Redesigning an antibody against a bacterial STAS domain

The antibody covers a patch of a bacterial STAS domain-containing protein where helices meet loops and the edge of a sheet. Charged side chains lie next to small nonpolar ones across this surface. All structures and outcomes here are computed predictions, and none comes from an assay.

Target sequence: MDFELTDDKIKLSGALGYSTIDALHEIFKQILGREDAFLTIDVGQIEQVDTAALQLFLALQRDARARGKEVSWQNISESLSQRLRLTGLEPLFEQVLD

Starting antibody, heavy (VH) and light (VL) variable domains: VH: QVQLQESGAEVMKPGASVKISCKATGYTFTYYYMEWMKQRPGGGLEYIGEILPFDGETYYNEKFKGKATFTADTSSNTAYMQLSSLTSEDSAVYYCARSKVVPAYWGQGTTLTVSS VL: DIELTQSPATLSVTPGDSVSLSCRASQSISSFLHWYQQKSHEPPRLLIKYTNRLLSGIPSRFSGSGSGTDFTLSINSVETEDFGMYFCGQRKGANITFGGGTKLEIK

A model of the two together, with the target as the first chain:
């Protein structure tokens, strides 16, 4: 798993799962501590993801919301979309900014 | 079109309980929080709390713990708020609102009158 | 809880006037302030979120500014449809709190 962090955006790439979950969790804790109202997470270069990583994504979205922040998930691939449907984690798709 | 249809006005006696419904159409019910607000005559708005229909997770403003109880029925796309042990302080208009983070789409409101 | 204090309580204007409504927070809420309009016998309508982000379908005569503790809703050239109550609201944490409102009425 690799990541690139800019002011208000995180790009995730590679395989995300059990072996990387602690590192991913620490990255998420760091960005939640910022004052930014919007967190943008680009998932377009994720090649593999397991259920543990998806549960952590959902936890991030809930924790961000509890702090008044909006999370935007960008570049969700067709394969990731299908994985989210199969695992019942479709709520990650609802990034409506209206 | 996102629409939230609340149940009709209620007149209740002190000590009773009431259940207000909020039927959602025009979006995927399980993907958004349903939040509840109270507005007294001439007063401002108060946040009661919320439910995520996806898994039934709730949060209650401490002021309303023990007063309000939220449920959601995903088969009917309807959220519910029960208010218990009613007093005259519960007389208000109650709103449901769909929220990602900010309550953006509101129901028409349910007027509750508690009188002796 | 974070208190929001709105001023003035009432603002009487003629259509075509430009106005500003104030909201002050009891502690810093960064940019996490939202504005609602409520007309008589209607639910609140979200106009602006996060200080200055207009919702889709809201006329461009509405704008928001501020940060920290002091926030402003501005209406450039008030139209007859704009009269009603205006509330600020915030959620920097788990709770939402609202201001007491400003009534915008015809002079």
């Amino acid at each position: 798993m690799d990541f690139e962090l800019t002011d208000d955006k995180i790009k995730l790439s590679g395989a995300l799962g059990y072996s990387t979950i602690d590192a991913l969790h620490e990255i998420f804790k760091q960005i939640l501590g910022r004052e930014d109202a919007f967190l943008t997470i680009d998932v377009g270069q994720i090649e593999q993801v397991d259920t543990a990583a998806l549960q952590l994504f959902l936890a991030l979205q809930r924790d961000a919301r509890a702090r008044g922040k909006e999370v935007s998930w960008q570049n969700i691939s067709e394969s990731l979309s299908q994985r989210l449907r199969l695992t019942g984690l479709e709520p990650l798709f609802e990034q409506v900014l209206d | 079109q996102v629409q939230l249809q609340e149940s009709g006005a209620e007149v209740m006696k002190p000590g009773a309980s009431v259940k207000i419904s909020c039927k959602a159409t025009g979006y995927t019910f399980t993907y958004y929080y349903m939040e509840w607000m109270k507005q007294r005559p001439g007063g401002g708005l108060e946040y009661i709390g919320e439910i995520l229909p996806f898994d039934g997770e709730t949060y209650y403003n401490e002021k309303f713990k023990g007063k309000a109880t939220f449920t959601a029925d995903t088969s009917s796309n309807t959220a519910y708020m029960q208010l218990s042990s009613l007093t005259s302080e519960d007389s208000a208009v109650y709103y449901c609102a769909r929220s990602k983070v900010v309550p953006a789409y509101w129901g028409q409101g349910t007027t509750l009158t508690v009188s002796s | 809880d974070i208190e929001l204090t709105q001023s003035p309580a009432t603002l009487s204007v003629t259509p075509g006037d430009s106005v500003s409504l104030s909201c002050r927070a009891s502690q810093s809420i960064s940019s996490f302030l939202h504005w609602y309009q409520q007309k008589s016998h209607e639910p609140p309508r979200l106009l602006i979120k996060y200080t200055n982000r207009l919702l889709s379908g809201i006329p461009s005569r509405f704008s928001g500014s501020g940060s920290g503790t002091d926030f402003t809703l501005s209406i450039n050239s008030v139209e007859t449809e704009d009269f009603g109550m205006y509330f600020c609201g915030q959620r920097k944490g788990a709770n939402i709190t609202f201001g007491g409102g400003t009534k915008l009425e015809i002079k």

Numbering runs sequentially along each chain rather than by an antibody scheme. Antibody residues are marked heavy or light, and unmarked residues are the target's. Each mutant is built on and compared with the best design so far, called the template.

The first mutant combines heavy Y31K, heavy E35N and light K92W. Heavy Tyr31 rests on Pro91 and Glu94, while heavy Glu35 and light Lys92 form salt bridges with Arg65 and the target's Glu35, respectively. Do these edits improve predicted affinity?

Result: Yes, predicted affinity is better, and this mutant becomes the template. Heavy Lys31 keeps only Pro91, heavy Asn35 has no lasting contact, and light Trp92 lies against the target's Glu35. With two salt bridges gone, the contacts do not explain the gain.

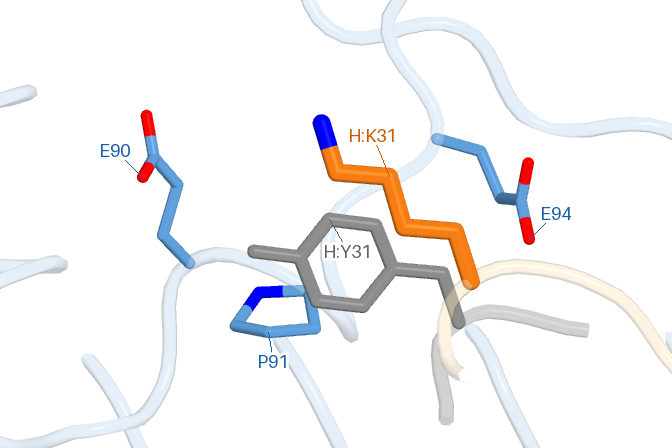
Heavy Y31K near Pro91 and Glu94, with the old side chain gray, the new one orange and target residues blue. Each close-up shows one of several predicted models, with close polar atoms joined by dashes; the description keeps to bonds found in a majority of the models.

Heavy L52W, light S31Y and light F32M come next. Heavy Leu52 grazes Arg62 and Leu92, light Ser31 grazes Ala37, and light Phe32 covers Ala37, Gly68 and Lys69. Do the edits loosen the modelled hold?

Result: Yes, the modelled hold is greatly reduced, and the template stays. No reliable bound arrangement emerges, so the new contacts are unknown. Two added large rings may crowd the interface.

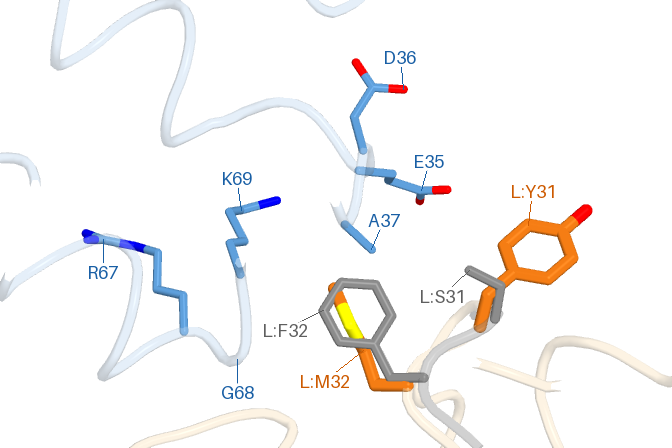
Light F32M and S31Y near Ala37, Gly68 and Lys69.

Consider heavy K31S, light F32L and light W92H. Heavy Lys31 touches Pro91, light Phe32 covers Ala37, Gly68 and Lys69, and light Trp92 meets the target's Glu35. How does the predicted interaction change?

Result: The predicted interaction is enhanced, and all three edits enter the template. Heavy Ser31 nestles against Pro91 and Glu94, hydrogen bonding to the first's backbone and to the second. Light Leu32 keeps the ring's contacts, and light His92 only brushes Ala66. A small hydroxyl plausibly suits heavy position 31 by bonding at close range, though its share of the gain is not isolated.

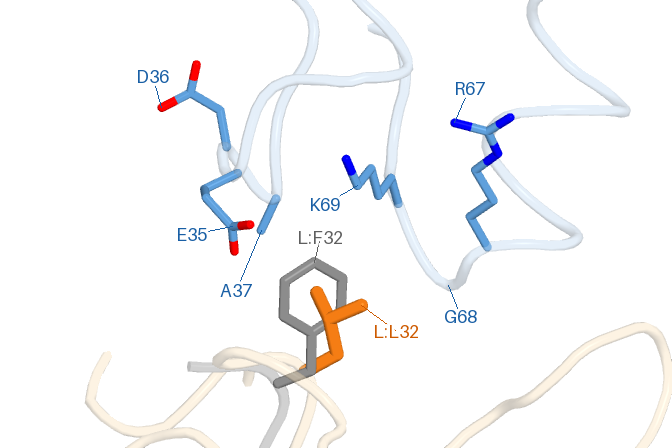
Light F32L near Ala37, Gly68 and Lys69.

Another mutant carries heavy S31R, heavy Y32L and light Y50K. Heavy Ser31 bonds to Pro91 and Glu94, and heavy Tyr32 to Glu94 and the Gln95 backbone. Light Tyr50 lies across Ala37, Phe38 and Glu70, bonding to Glu70 and the Gly68 backbone. How is this mutant expected to fare?

Result: It is expected to fare much worse, so the template stands. Heavy Arg31 bonds to the backbone of Pro91, Leu92 and Glu94, but heavy Leu32 merely touches Val96. Light Lys50 pairs with Glu70 while losing Phe38 and Gly68. The new polar contacts may not replace what two tyrosines offer through ring and hydroxyl together.

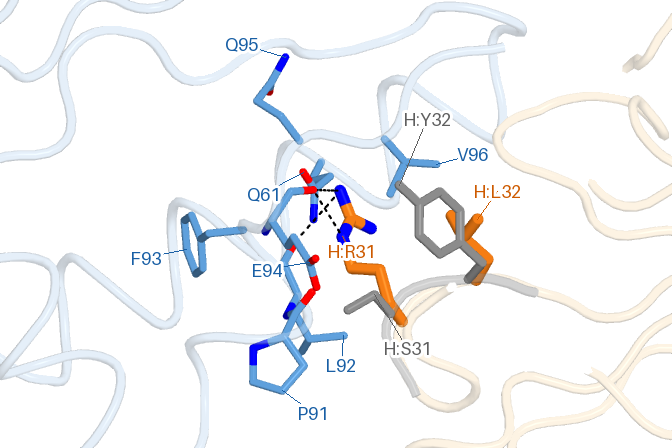
Heavy S31R and Y32L near Pro91, Leu92, Glu94 and Val96.

Now take heavy S99N, light S30T and light Y50F. Heavy Ser99 skims Arg65, light Ser30 bonds to the target's Glu35, and light Tyr50 bonds to Gly68 and Glu70. Where does this mutant land in predicted binding?

Result: Below the template, which is kept. Heavy Asn99 gains a hydrogen bond to Arg65, but light Thr30 loses touch with the target. Light Phe50 preserves the ring's packing and drops both hydrogen bonds, suggesting that the hydroxyl matters here.

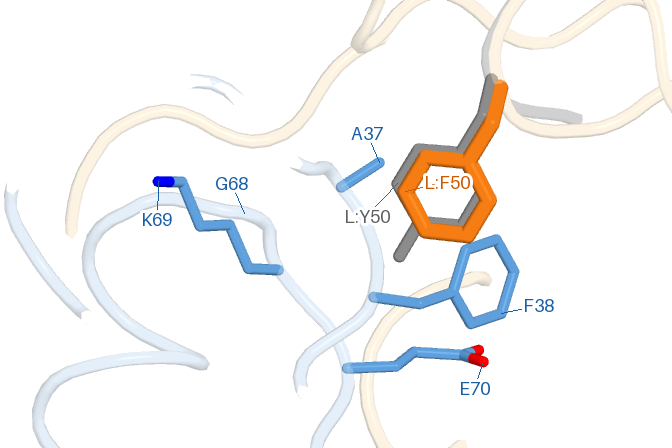
Light Y50F near Ala37, Phe38, Gly68 and Glu70.

Heavy E57W and light H92F replace residues that only brush Arg62 and Ala66, respectively. Is predicted binding enhanced?

Result: No, it is predicted to be sharply diminished, and neither edit is kept. Heavy Trp57 finds no stable partner, light Phe92 hardly reaches Ala66 and Arg67, and light Arg91 stops packing against Arg65. Removing an acid near Arg62 may contribute, but the contacts explain little of so large a drop.

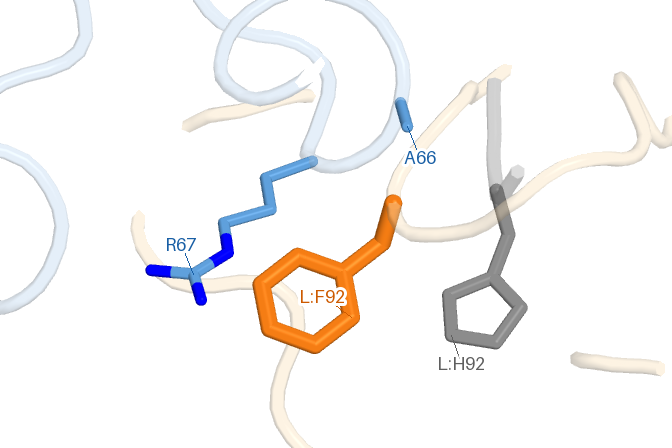
Light H92F near Ala66 and Arg67.

Next are heavy T30F, heavy E57D and light G93Y. Heavy Thr30 grazes Pro91, heavy Glu57 grazes Arg62, and light Gly93 makes a backbone-to-backbone hydrogen bond with Ala66. Is predicted affinity better?

Result: No, predicted affinity is poorer, and the template remains. Light Tyr93 keeps the backbone bond, and light Ala94 adds another. The shorter heavy Asp57 loses Arg62. Heavy Phe30 settles on Pro91 while heavy Phe54 leaves it, so the new ring may simply displace an existing contact.

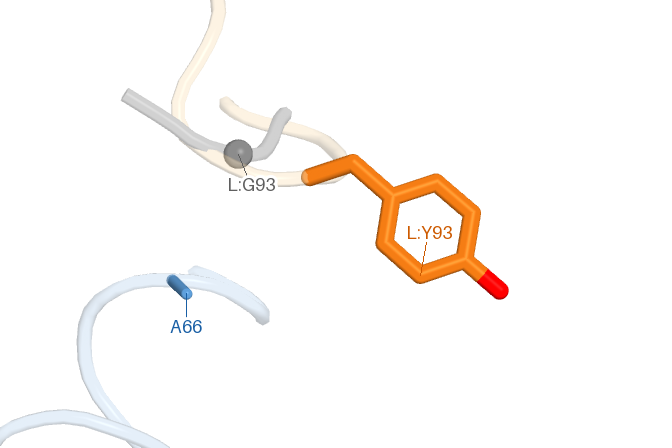
Light G93Y near Ala66.

Heavy S31N and heavy S99L change two serines, the first bonded to Pro91 and Glu94 and the second skimming Arg65. Do they weaken the modelled hold?

Result: Yes, the modelled hold is much weaker, and both edits are dropped. Heavy Asn31 touches Glu90 and Pro91 without either hydrogen bond, heavy Leu99 gains nothing, and heavy Phe54 loses Leu89 and Leu92. The larger side chains may unsettle the fit around Pro91.

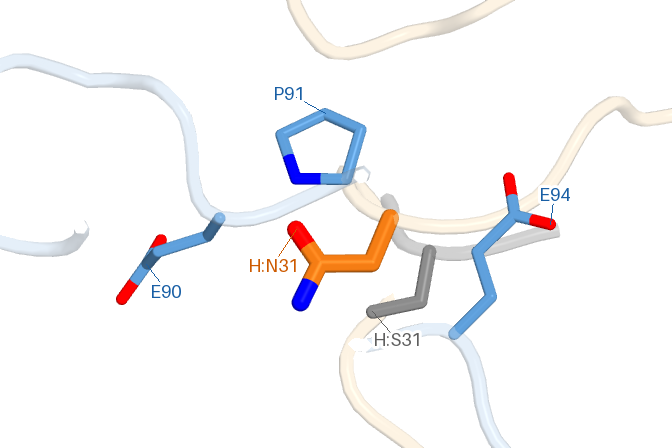
Heavy S31N near Glu90, Pro91 and Glu94.

Consider heavy K100H with light R53W. Heavy Lys100 bonds to Arg65 through its own backbone, bonds to the Glu94 backbone and lies along Val96. Light Arg53 rests on Phe38. What happens to the predicted interaction?

Result: The predicted interaction is diminished, leaving the template in place. Heavy His100 retains only the Arg65 bond, and light Trp53 meets Phe38 as before. Histidine probably lacks the reach of lysine.

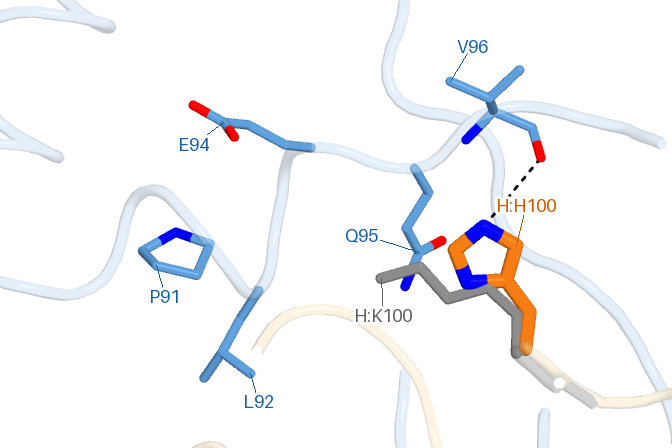
Heavy K100H near Glu94 and Val96.

Another mutant pairs heavy M34I with light G93D. Heavy Met34 has no lasting target contact, and light Gly93 shares a backbone bond with Ala66. How is it expected to fare?

Result: It is expected to fare better and becomes the template. Heavy Ile34 stays off the target, and light Asp93 keeps the backbone bond. Light Ala94 also bonds to Ala66, light Arg91 packs against that residue, and heavy Val101 gains Lys69, though light Leu32 loses Gly68. The edits may work indirectly through loop shape. The extra Ala66 bond also appears with light G93Y, so it alone does not assure a gain.

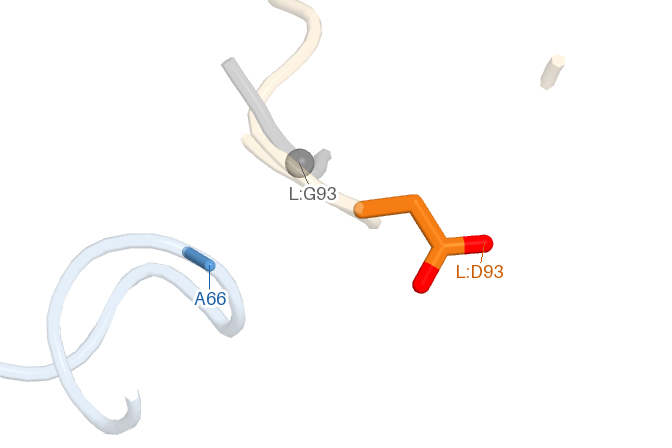
Light G93D near Ala66.

Now take heavy F54R and heavy V102R. Heavy Phe54 covers Gly88, Leu89, Pro91 and Leu92, and heavy Val102 just reaches Glu70. Where does predicted binding land?

Result: Below that of the template, which stays. Heavy Arg102 forms salt bridges with Glu70 and Asp98, but heavy Arg54 keeps only Leu92. Heavy Val101 loses Arg65 and Lys69, and light Tyr50 loses its Glu70 bond. Exposed charge pairs probably do not repay the lost nonpolar packing.

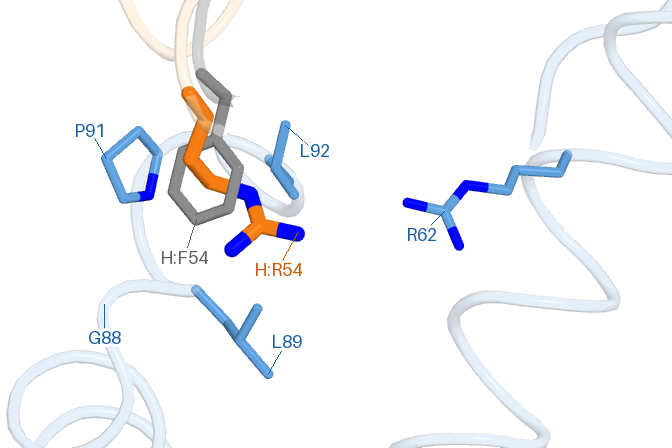
Heavy F54R near Gly88, Leu89, Pro91 and Leu92.

Heavy S31Y, heavy N35E and light L32F restore three starting residues. Heavy Ser31 bonds to Pro91 and Glu94, heavy Asn35 skims Arg65, and light Leu32 rests on Ala37 and Lys69. Is predicted binding enhanced?

Result: No, it is predicted to fall steeply, and the template is kept. Heavy Glu35 regains its Arg65 salt bridge and light Phe32 touches more residues, but heavy Tyr31 packs without hydrogen bonding. The bonds from heavy Ser99 to Arg65 and from light Tyr50 to Glu70 also vanish. These short polar links may matter more than broader contact.

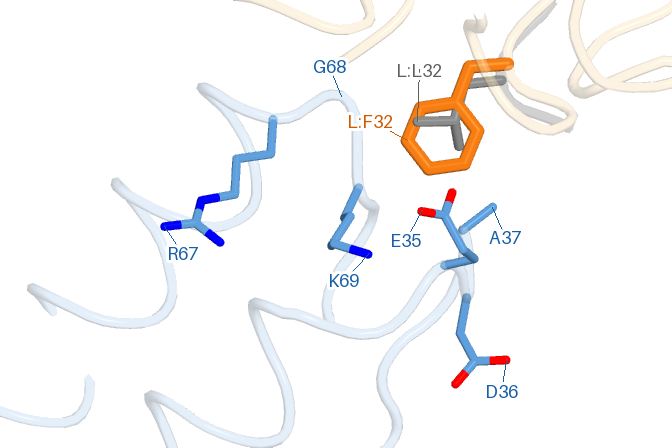
Light L32F near Asp36, Ala37, Arg67, Gly68 and Lys69.

Heavy T30W and light L32D come next. Heavy Thr30 grazes Pro91 and Leu92, while light Leu32 rests on Ala37 and Lys69. Does predicted affinity improve?

Result: No, predicted affinity is far poorer, and the template stands. Heavy Trp30 takes up Pro91 as heavy Phe54 loses it, and heavy Ser31 loses both hydrogen bonds. Light Asp32 makes only glancing contact. Crowding at Pro91 and a charge in place of nonpolar packing could both contribute.

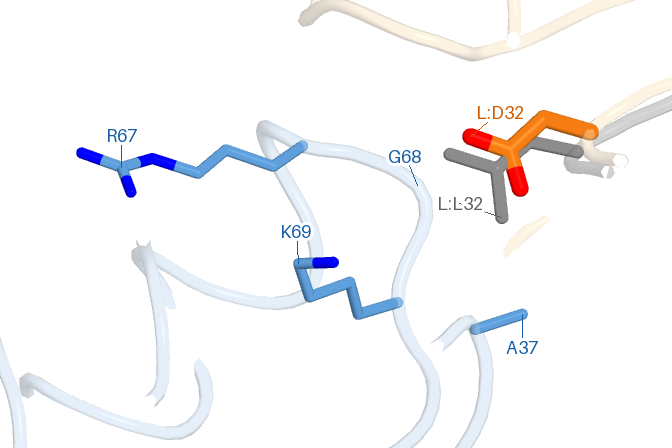
Light L32D near Ala37, Arg67, Gly68 and Lys69.

Consider heavy S31T, E57D and S99N. In this template, heavy Ser31 bonds to Pro91 and Glu94, heavy Glu57 forms a salt bridge with Arg62, and heavy Ser99 bonds to Arg65. Do these conservative edits loosen the modelled hold?

Result: Yes, the modelled hold is greatly reduced, and none is kept. Heavy Thr31 only packs against Pro91, while heavy Asp57 and heavy Asn99 just graze their arginines. All of those polar links disappear, suggesting that side-chain length and shape matter as much as chemical class.

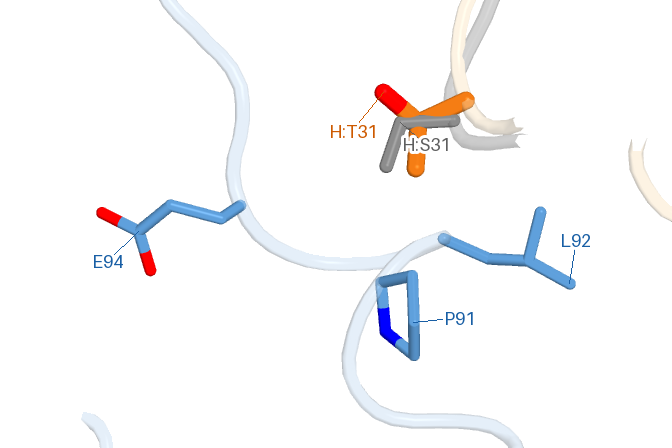
Heavy S31T near Pro91, Leu92 and Glu94.

Another mutant joins heavy L52D and light S56T. Heavy Leu52 brushes Leu92, and light Ser56 brushes Asp98. How does the predicted interaction change?

Result: The predicted interaction is diminished, so the template stays. Heavy Asp52 and heavy Tyr33 both engage Arg62, and light Thr56 bonds to the Asp98 backbone, yet heavy Phe54 loses Pro91. The added charge may disturb the neighboring nonpolar patch.

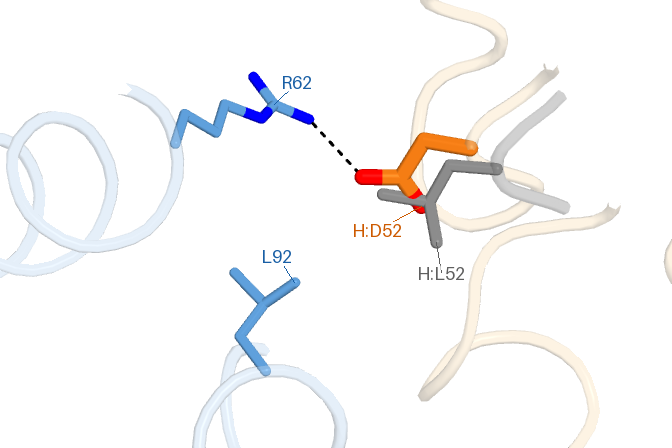
Heavy L52D near Arg62 and Leu92.

The best design is the template completed by heavy M34I and light G93D. It also carries heavy Y31S, heavy E35N, light F32L and light K92H relative to the start. It is predicted to bind far better than the starting antibody, with a confidently modelled interface.

Final sequences: VH: QVQLQESGAEVMKPGASVKISCKATGYTFTSYYINWMKQRPGGGLEYIGEILPFDGETYYNEKFKGKATFTADTSSNTAYMQLSSLTSEDSAVYYCARSKVVPAYWGQGTTLTVSS VL: DIELTQSPATLSVTPGDSVSLSCRASQSISSLLHWYQQKSHEPPRLLIKYTNRLLSGIPSRFSGSGSGTDFTLSINSVETEDFGMYFCGQRHDANITFGGGTKLEIK

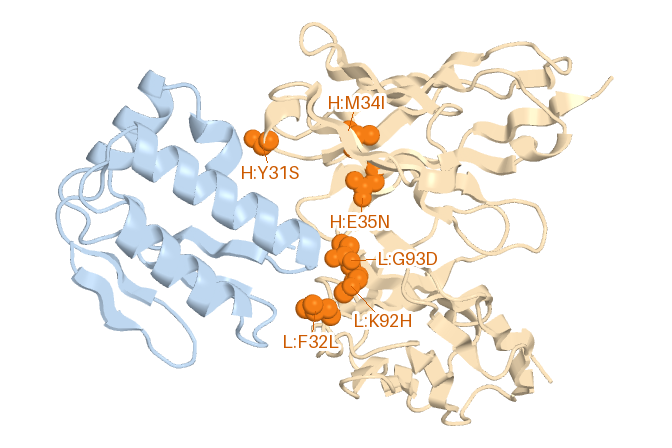
The final complex, with the target pale blue, the antibody pale orange and side chains that differ from the start as orange spheres.

What does this target want? Every mutant combines edits, so preferences at single positions remain inferences. Around Pro91, the predictions favor a small hydroxyl at heavy Ser31, bonding to that backbone and Glu94, beside the nonpolar ring of heavy Phe54. At Arg62 they favor the reach of heavy Glu57. Arg65 is met by the acid of heavy Glu50, the small polar heavy Ser99, and packing from heavy Tyr33 and heavy Val101, while the long heavy Lys100 extends to Val96. On the other side, they favor nonpolar light Leu32 against Ala37, both ring and hydroxyl of light Tyr50 at Phe38 and Glu70, and backbone bonds from light Asp93 and light Ala94 to Ala66.

The predictions disfavor large rings at heavy position 30, replacing heavy Ser31 or heavy Glu57 even with close relatives, and trading snug nonpolar packing for extra salt bridges.